Student: Which surface of the target, a cell wall hydrolase from Menderavirus, does this 64-residue minibinder cover?

The target: MFMNKIILMIGLTFPSVMGVSTPEPLPEMPVAIEEAYSEKDVDCLARNIYFEASGESFTGKLSAGFVAFNRSEAKAFPNTICEVVYQKSRGVCQFSWVCQRKNHVPMLRNPMDHQAWEESKWAAIQILEGSAKDPTHGALFYHTVAVNPVWNRKMTQTALIGTHRFFK

The starting binder: MAKYSPLSEAFKKRVLIEAYKSFRAHYKNEDPGSLTEKELERFEEMAPIFKKNAKALGLSHLLD

The predicted pose of the binder on its target:
Amino acid sequence: MFMNKIILMIGLTFPSVMGVSTPEPLPEMPVAIEEAYSEKDVDCLARNIYFEASGESFTGKLSAGFVAFNRSEAKAFPNTICEVVYQKSRGVCQFSWVCQRKNHVPMLRNPMDHQAWEESKWAAIQILEGSAKDPTHGALFYHTVAVNPVWNRKMTQTALIGTHRFFK
Amino acid sequence: MAKYSPLSEAFKKRVLIEAYKSFRAHYKNEDPGSLTEKELERFEEMAPIFKKNAKALGLSHLLD
Repeated sequence: MFMNKIILMIGLTFPSVMGVSTPEPLPEMPVAIEEAYSEKDVDCLARNIYFEASGESFTGKLSAGFVAFNRSEAKAFPNTICEVVYQKSRGVCQFSWVCQRKNHVPMLRNPMDHQAWEESKWAAIQILEGSAKDPTHGALFYHTVAVNPVWNRKMTQTALIGTHRFFK
Repeated sequence: MAKYSPLSEAFKKRVLIEAYKSFRAHYKNEDPGSLTEKELERFEEMAPIFKKNAKALGLSHLLD
């Protein structure tokens, strides 16, 4: 009973006059309840980070991951990590690697691929646990600086990270 | 979804241990003079992240 839905609030104790063991204390103040994430959520996010940003710095990996995370929090998009990553709109994948590859499992051919994959998994963990600050300031879109898509004219640029511009 | 708890500590430890092993193997086996400025910047970025997370997970021995 006392291990309830506020996991960090497990400490409240009632004084007892009957000699019962103390029931769990009322929830301690508050760790805000975050929606729990699974290893599957980590895997979906990490794959997106890997395929979108494997050659980028860790900050670049966080930035790619935060775009997918921010979409999962926004009304205009699916509300789960995996649905956002694999989202299609009129047959077009929102993240192009999803449509471009037959096999969505990272192919780790050398030590650099292994390192990028492990970094991508760790970035996903930090994002989903809320332990990383969003370098993109809530961005929902990005493109490389090498292009200037017409869609960015209606959006606010929120960051420039590495060779990518981020927008919301 | 049917997820009822935070990510397990065992899972996070496993991911961190493998990430750190990959990090060490890459930089230990590279000639320091052959690293690009970008690779050095990545090393400087990642080292404190590993230190912080290893300490939080009771894995400080990985750092030695």

Tutor: A mostly helical one. The binder's first helix and the loop before it lie across the target's V42, W122 and I125, with acidic E39, E118 and E129 nearby. Its second helix reaches the target's G55 to T59. All structures and outcomes here come from a prediction model, so real binding may differ.

Student: The first round makes the binder replacements S5A and R14A. What happens?

Tutor: The predicted effect is neutral, so the starting design stays. Removing R14 from the first helix costs a salt bridge to the target's E39. In the loop, A5 gains a backbone hydrogen bond to the target's S38, and binder K3 gains polar contacts, including a salt bridge to E73. These may offset the loss.

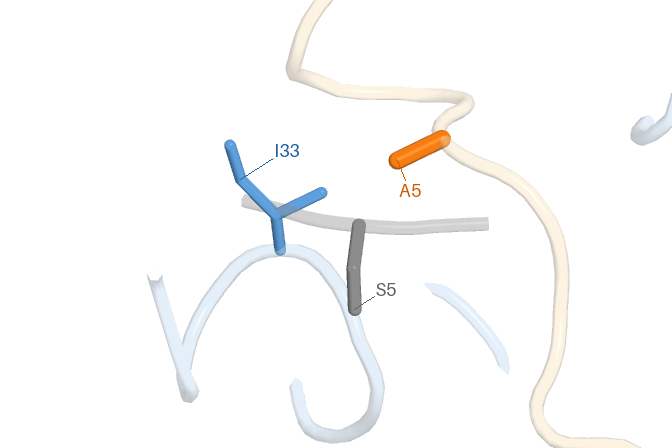
S5A near the target's I33, with the old side chain gray, the new one orange and target residues blue. In every panel, a dashed line is a polar contact in that particular model; a bond that most other predictions lack is treated as absent in the text.

Student: What about K12V, R42T and E45H?

Tutor: They are predicted to weaken binding. The model cannot place this variant reliably, so only the old contacts offer clues. K12 forms a salt bridge with the target's E129, while R42 and E45, on the second helix, hydrogen bond to the target's backbone at G55, E56, F58 and T59. Replacing all three may remove too many polar anchors.

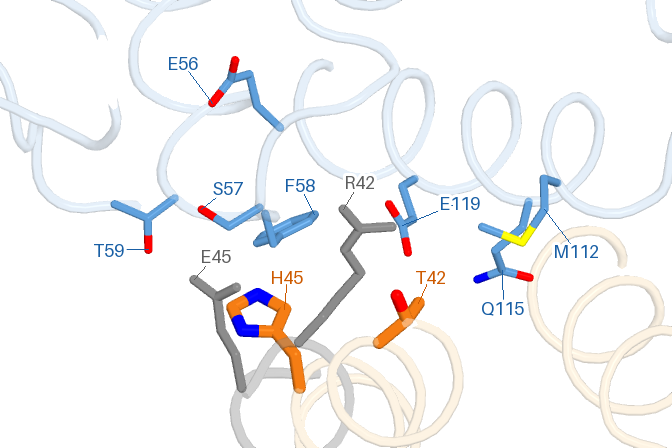
R42T and E45H with the target's E56 to T59, M112, Q115 and E119.

Student: And A19M with H26R, both on the first helix?

Tutor: The predicted effect is strongly positive, making this the best design so far. A19 meets only the target's E118, whereas M19 also reaches E119 and W122, plausibly filling space with its longer nonpolar side chain. R26 lies against the target's M112 and Q115, as histidine does. The binder also shifts, and neither replacement can be credited alone.

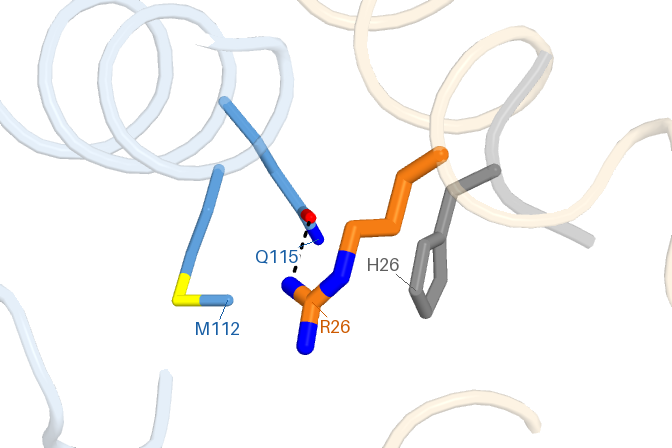
H26R beside the target's M112 and Q115.

Student: Building on M19 and R26, what do P6K and F11Y do?

Tutor: Predicted binding is about the same, and neither is kept. Loop position 6 only grazes the target with either residue. On the first helix, Y11 retains phenylalanine's contacts with the target's E39, V42 and I125, suggesting that the shared ring matters and the hydroxyl is tolerated.

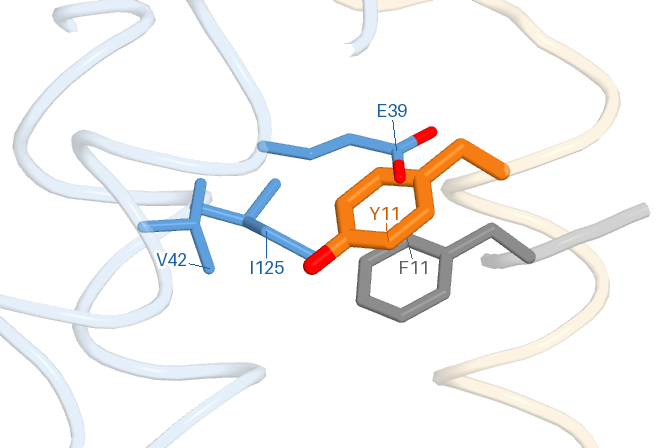
F11Y with the target's E39, V42 and I125.

Student: How do S22A and D31S fare?

Tutor: Their predicted effect is neutral, so both are dropped. S22, on the first helix, rests against the target's H114 and Q115; after a shift, A22 meets H114 and E118. The serine hydroxyl seems dispensable. Loop position 31 has no lasting contact either way.

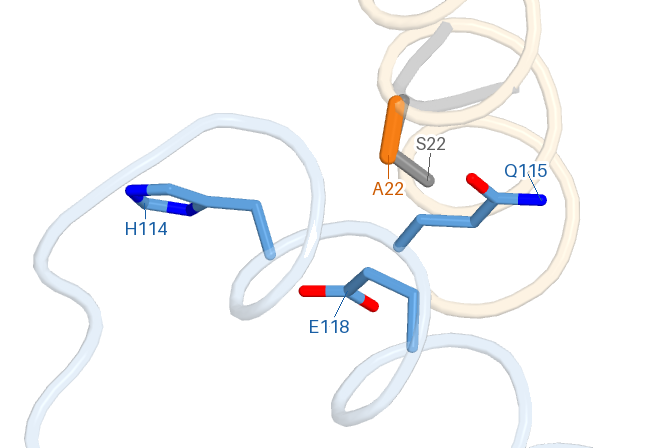
S22A near the target's H114, Q115 and E118.

Student: What follows from F11I, R26N and L57F?

Tutor: Binding is predicted to weaken greatly. The binder moves, and I11 meets only the target's E35, leaving the E39, V42 and I125 patch. Branched isoleucine may be a poor substitute for a flat ring. N26 gains hydrogen bonds to the target's P111 backbone and Q115, which do not rescue the combination. Position 57, on the second helix, just brushes W122 with either residue.

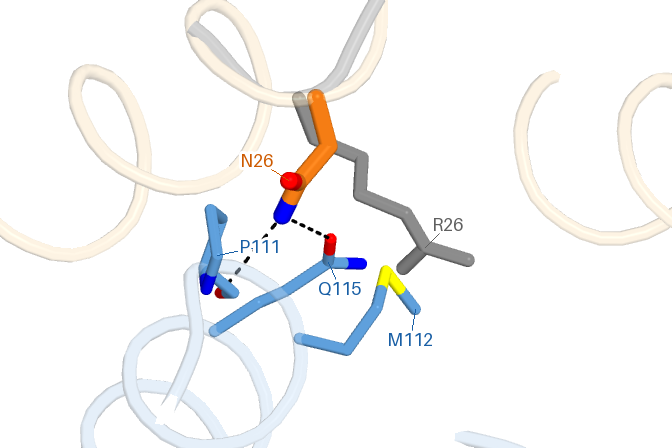
R26N with the target's P111, M112 and Q115.

Student: Suppose we take L7E, L16Y and Y27M.

Tutor: The predicted effect is strongly negative. Loop residue L7 nestles among the target's S38, E39, V42, I125 and E129, but E7 holds none of them. A carboxylate probably suits neither the nonpolar patch nor its acidic rim. On the first helix, Y16 still meets the target's W122 and position 27 loses only a glancing contact, so L7E is the likeliest cause.

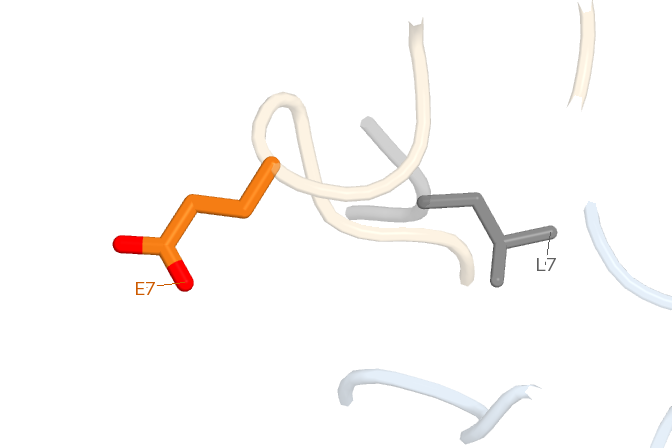
L7E, with no target residue close enough to be drawn.

Student: What happens with F11W and R42P?

Tutor: A large weakening of binding is predicted. W11 keeps the same target partners as phenylalanine, though its bulk may contribute to a shift in the pose. In the best design so far, R42 lies against the target's S57 and forms a salt bridge with E119. P42 loses both, and proline can also distort a helix. Their shares of the loss cannot be separated.

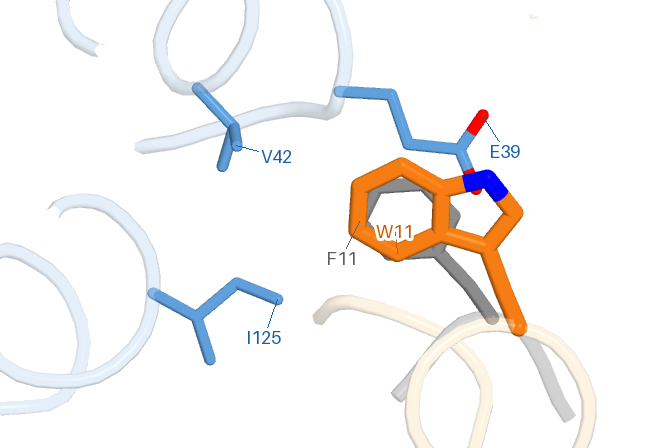
F11W with the target's E39, V42 and I125.

Student: And L7F, R26E and E45D together?

Tutor: The predicted effect is negative, and large. F7 gives up the target's E39 but adds Y37 and L128 to leucine's other contacts. E26, however, only skims M112 and Q115, where arginine sits snugly. D45, one carbon shorter than glutamate, keeps the target's F58 but loses S57 and the hydrogen bonds to T59. Those losses may outweigh the wider contact in the loop.

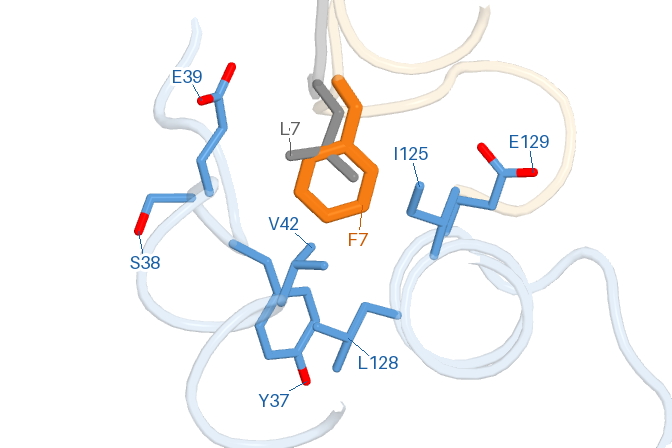
L7F among the target's Y37, S38, E39, V42, I125, L128 and E129.

Student: How about K3P with S22A?

Tutor: No real change in binding is predicted, and neither is carried forward. Loop position 3 stays clear of the target with either residue. A22 keeps serine's contacts with the target's H114 and Q115 and adds E118, again suggesting that either small side chain will do.

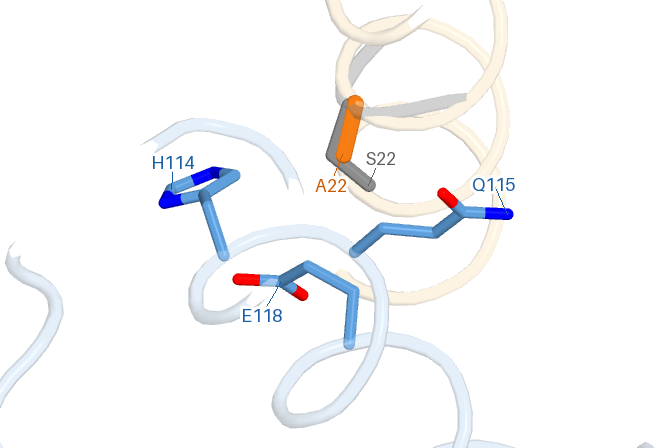
S22A beside the target's H114, Q115 and E118.

Student: What does the combination of L7F, S22A and P48E give?

Tutor: It is predicted to strengthen binding, and becomes the best design so far. F7 again extends to the target's Y37 and L128, while neighboring binder residues S5 and P6 settle against E129, S5 through a hydrogen bond. A22 keeps serine's partners. E48 has no stable target contact, though removing proline may steady the second helix. The larger ring at position 7 is a plausible contributor, but it is not isolated. This result also points to R26E or E45D as the earlier problem.

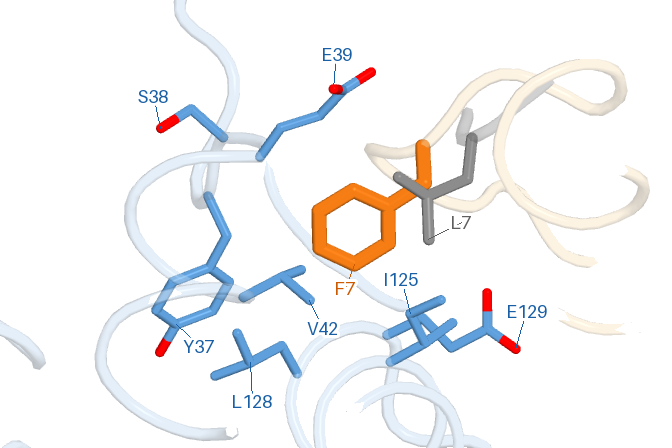
L7F with the target's Y37, S38, E39, V42, I125, L128 and E129.

Student: With those three added, what do P6G, F11L and F23Y do?

Tutor: They are predicted to weaken binding sharply. G6 loses proline's contacts with the target's Y37 and E129, and S5 also lets go of E129, perhaps because glycine loosens the loop. L11 keeps the target's E39 and I125 but misses V42. On the first helix, Y23 adds hydrogen bonds to Q115 and E119 where phenylalanine only grazes Q115, apparently too little compensation.

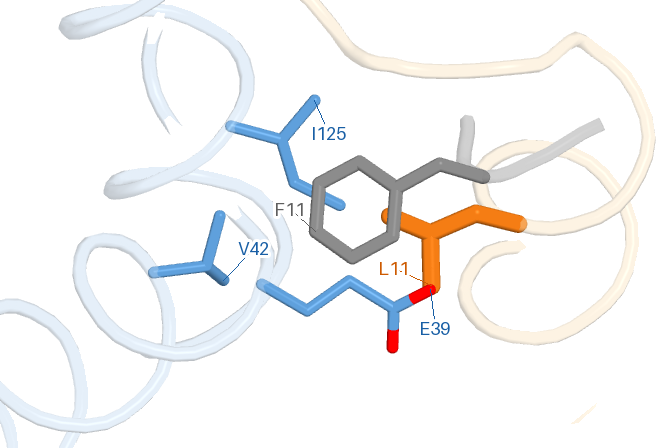
F11L near the target's E39, V42 and I125.

Student: What about M1L, A2K and R42Y?

Tutor: The predicted effect is negative. The binder's first two residues go from no lasting contact to glancing ones. R42, now hydrogen bonded to the target's G55 backbone and resting on E56 and S57, gives way to a tyrosine that hydrogen bonds to Q115 and E119 instead. Binder S5 and P6 also leave E129 as the pose shifts. The new bonds may not repay these losses.

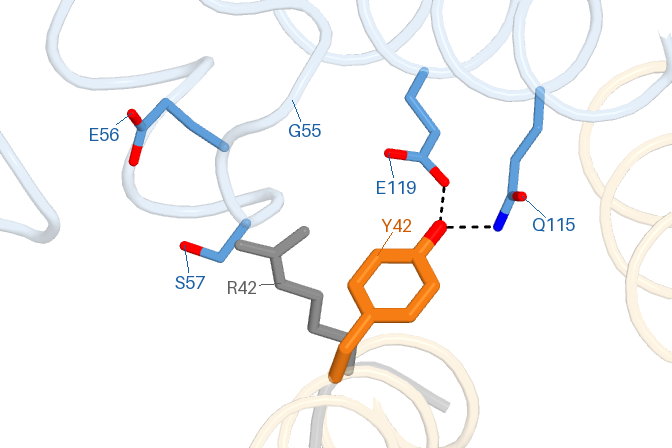
R42Y with the target's G55, E56, S57, Q115 and E119.

Student: And E18W with I49G?

Tutor: Their predicted effect is strongly negative. No dependable pose emerges, so the new contacts are unknown. Beforehand, E18 on the first helix lies against the target's E118, and I49 on the second against F58. Tryptophan may crowd the first site, while glycine removes nonpolar packing at the second and tends to destabilize helices.

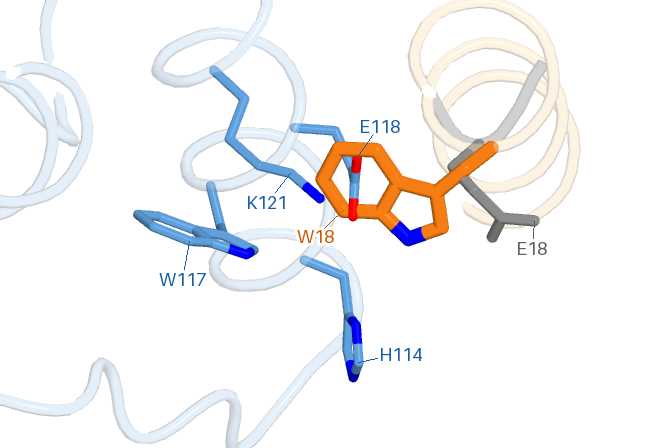
E18W laid onto the earlier pose, near the target's H114, W117, E118 and K121.

Student: How do S5H, E18H and M46S turn out?

Tutor: Binding is predicted to weaken. H5 trades serine's hydrogen bond with the target's E129 for contact with A36, while H18 still meets E118. On the second helix, M46 lies against the target's F58 and E119; S46 hydrogen bonds to Q115 and E119 but leaves F58. Once more, new polar bonds seem not to make up for what is lost.

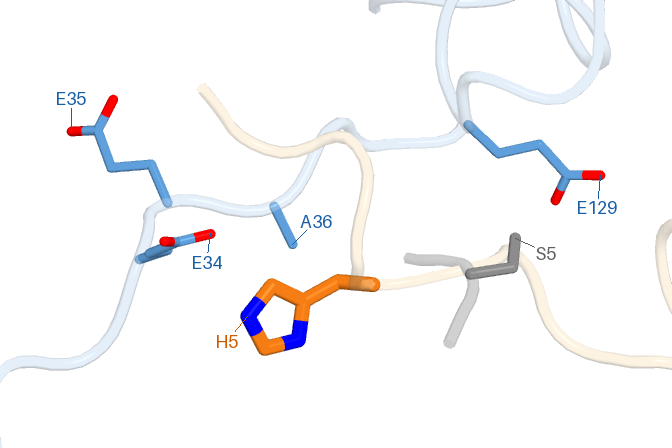
S5H near the target's E34, E35, A36 and E129.

Student: What do Y4F and F23S bring?

Tutor: The predicted effect is negative. In the loop, Y4 has no regular partner, whereas F4 meets the target's M1 and F2. Position 23 only brushes the target's Q115 with either residue. The pose shifts and binder E18 sits close to the like-charged E118, but the contacts do not clearly explain the result. F23 might support the binder's own fold.

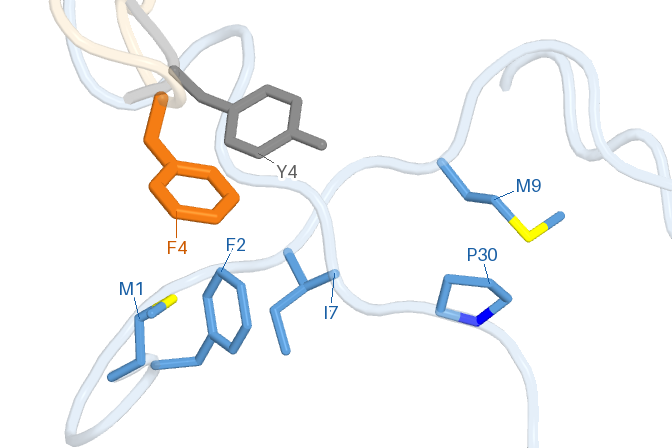
Y4F with the target's M1, F2, I7, M9 and P30.

Student: Which design is best overall?

Tutor: The one carrying L7F, A19M, S22A, H26R and P48E. It is predicted to bind far more strongly than the start, and its interface is modelled with confidence.

Its sequence: MAKYSPFSEAFKKRVLIEMYKAFRARYKNEDPGSLTEKELERFEEMAEIFKKNAKALGLSHLLD

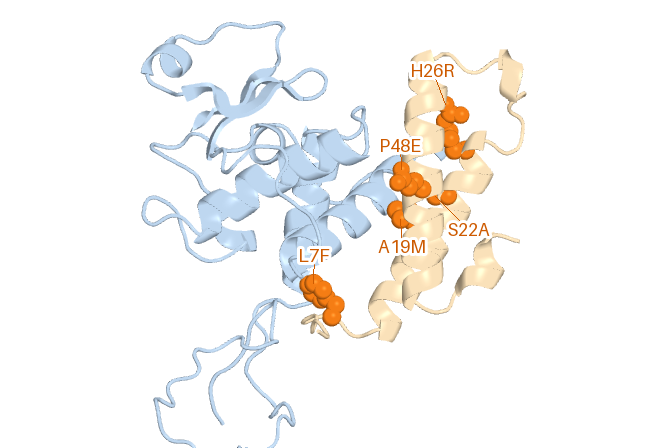
The final complex, with the target pale blue, the binder pale orange and the side chains that differ from the start as orange spheres.

Student: So what does this target want from a binder?

Tutor: The predictions favor nonpolar cover for the target's V42, W122 and I125: phenylalanine at binder position 7, phenylalanine or tyrosine at 11, and V15, L16 and the long M19. Binder S5, P6 and K12 hold the target's E129. Position 22 accepts a small residue, and arginine suits 26, against M112 and Q115. On the second helix, M46 and I49 cover the target's F58, while the long polar R42 and E45 reach the backbone from G55 to T59.

The predictions argue against acidic residues at 7 or 26, aliphatic residues or tryptophan at 11, shortening 45 or 46, replacing R42, and putting glycine or proline at contact positions in the helices. Extra hydrogen bonds to Q115 and E119 seem a poor trade for existing packing. Since every round combines replacements, these preferences remain inferences.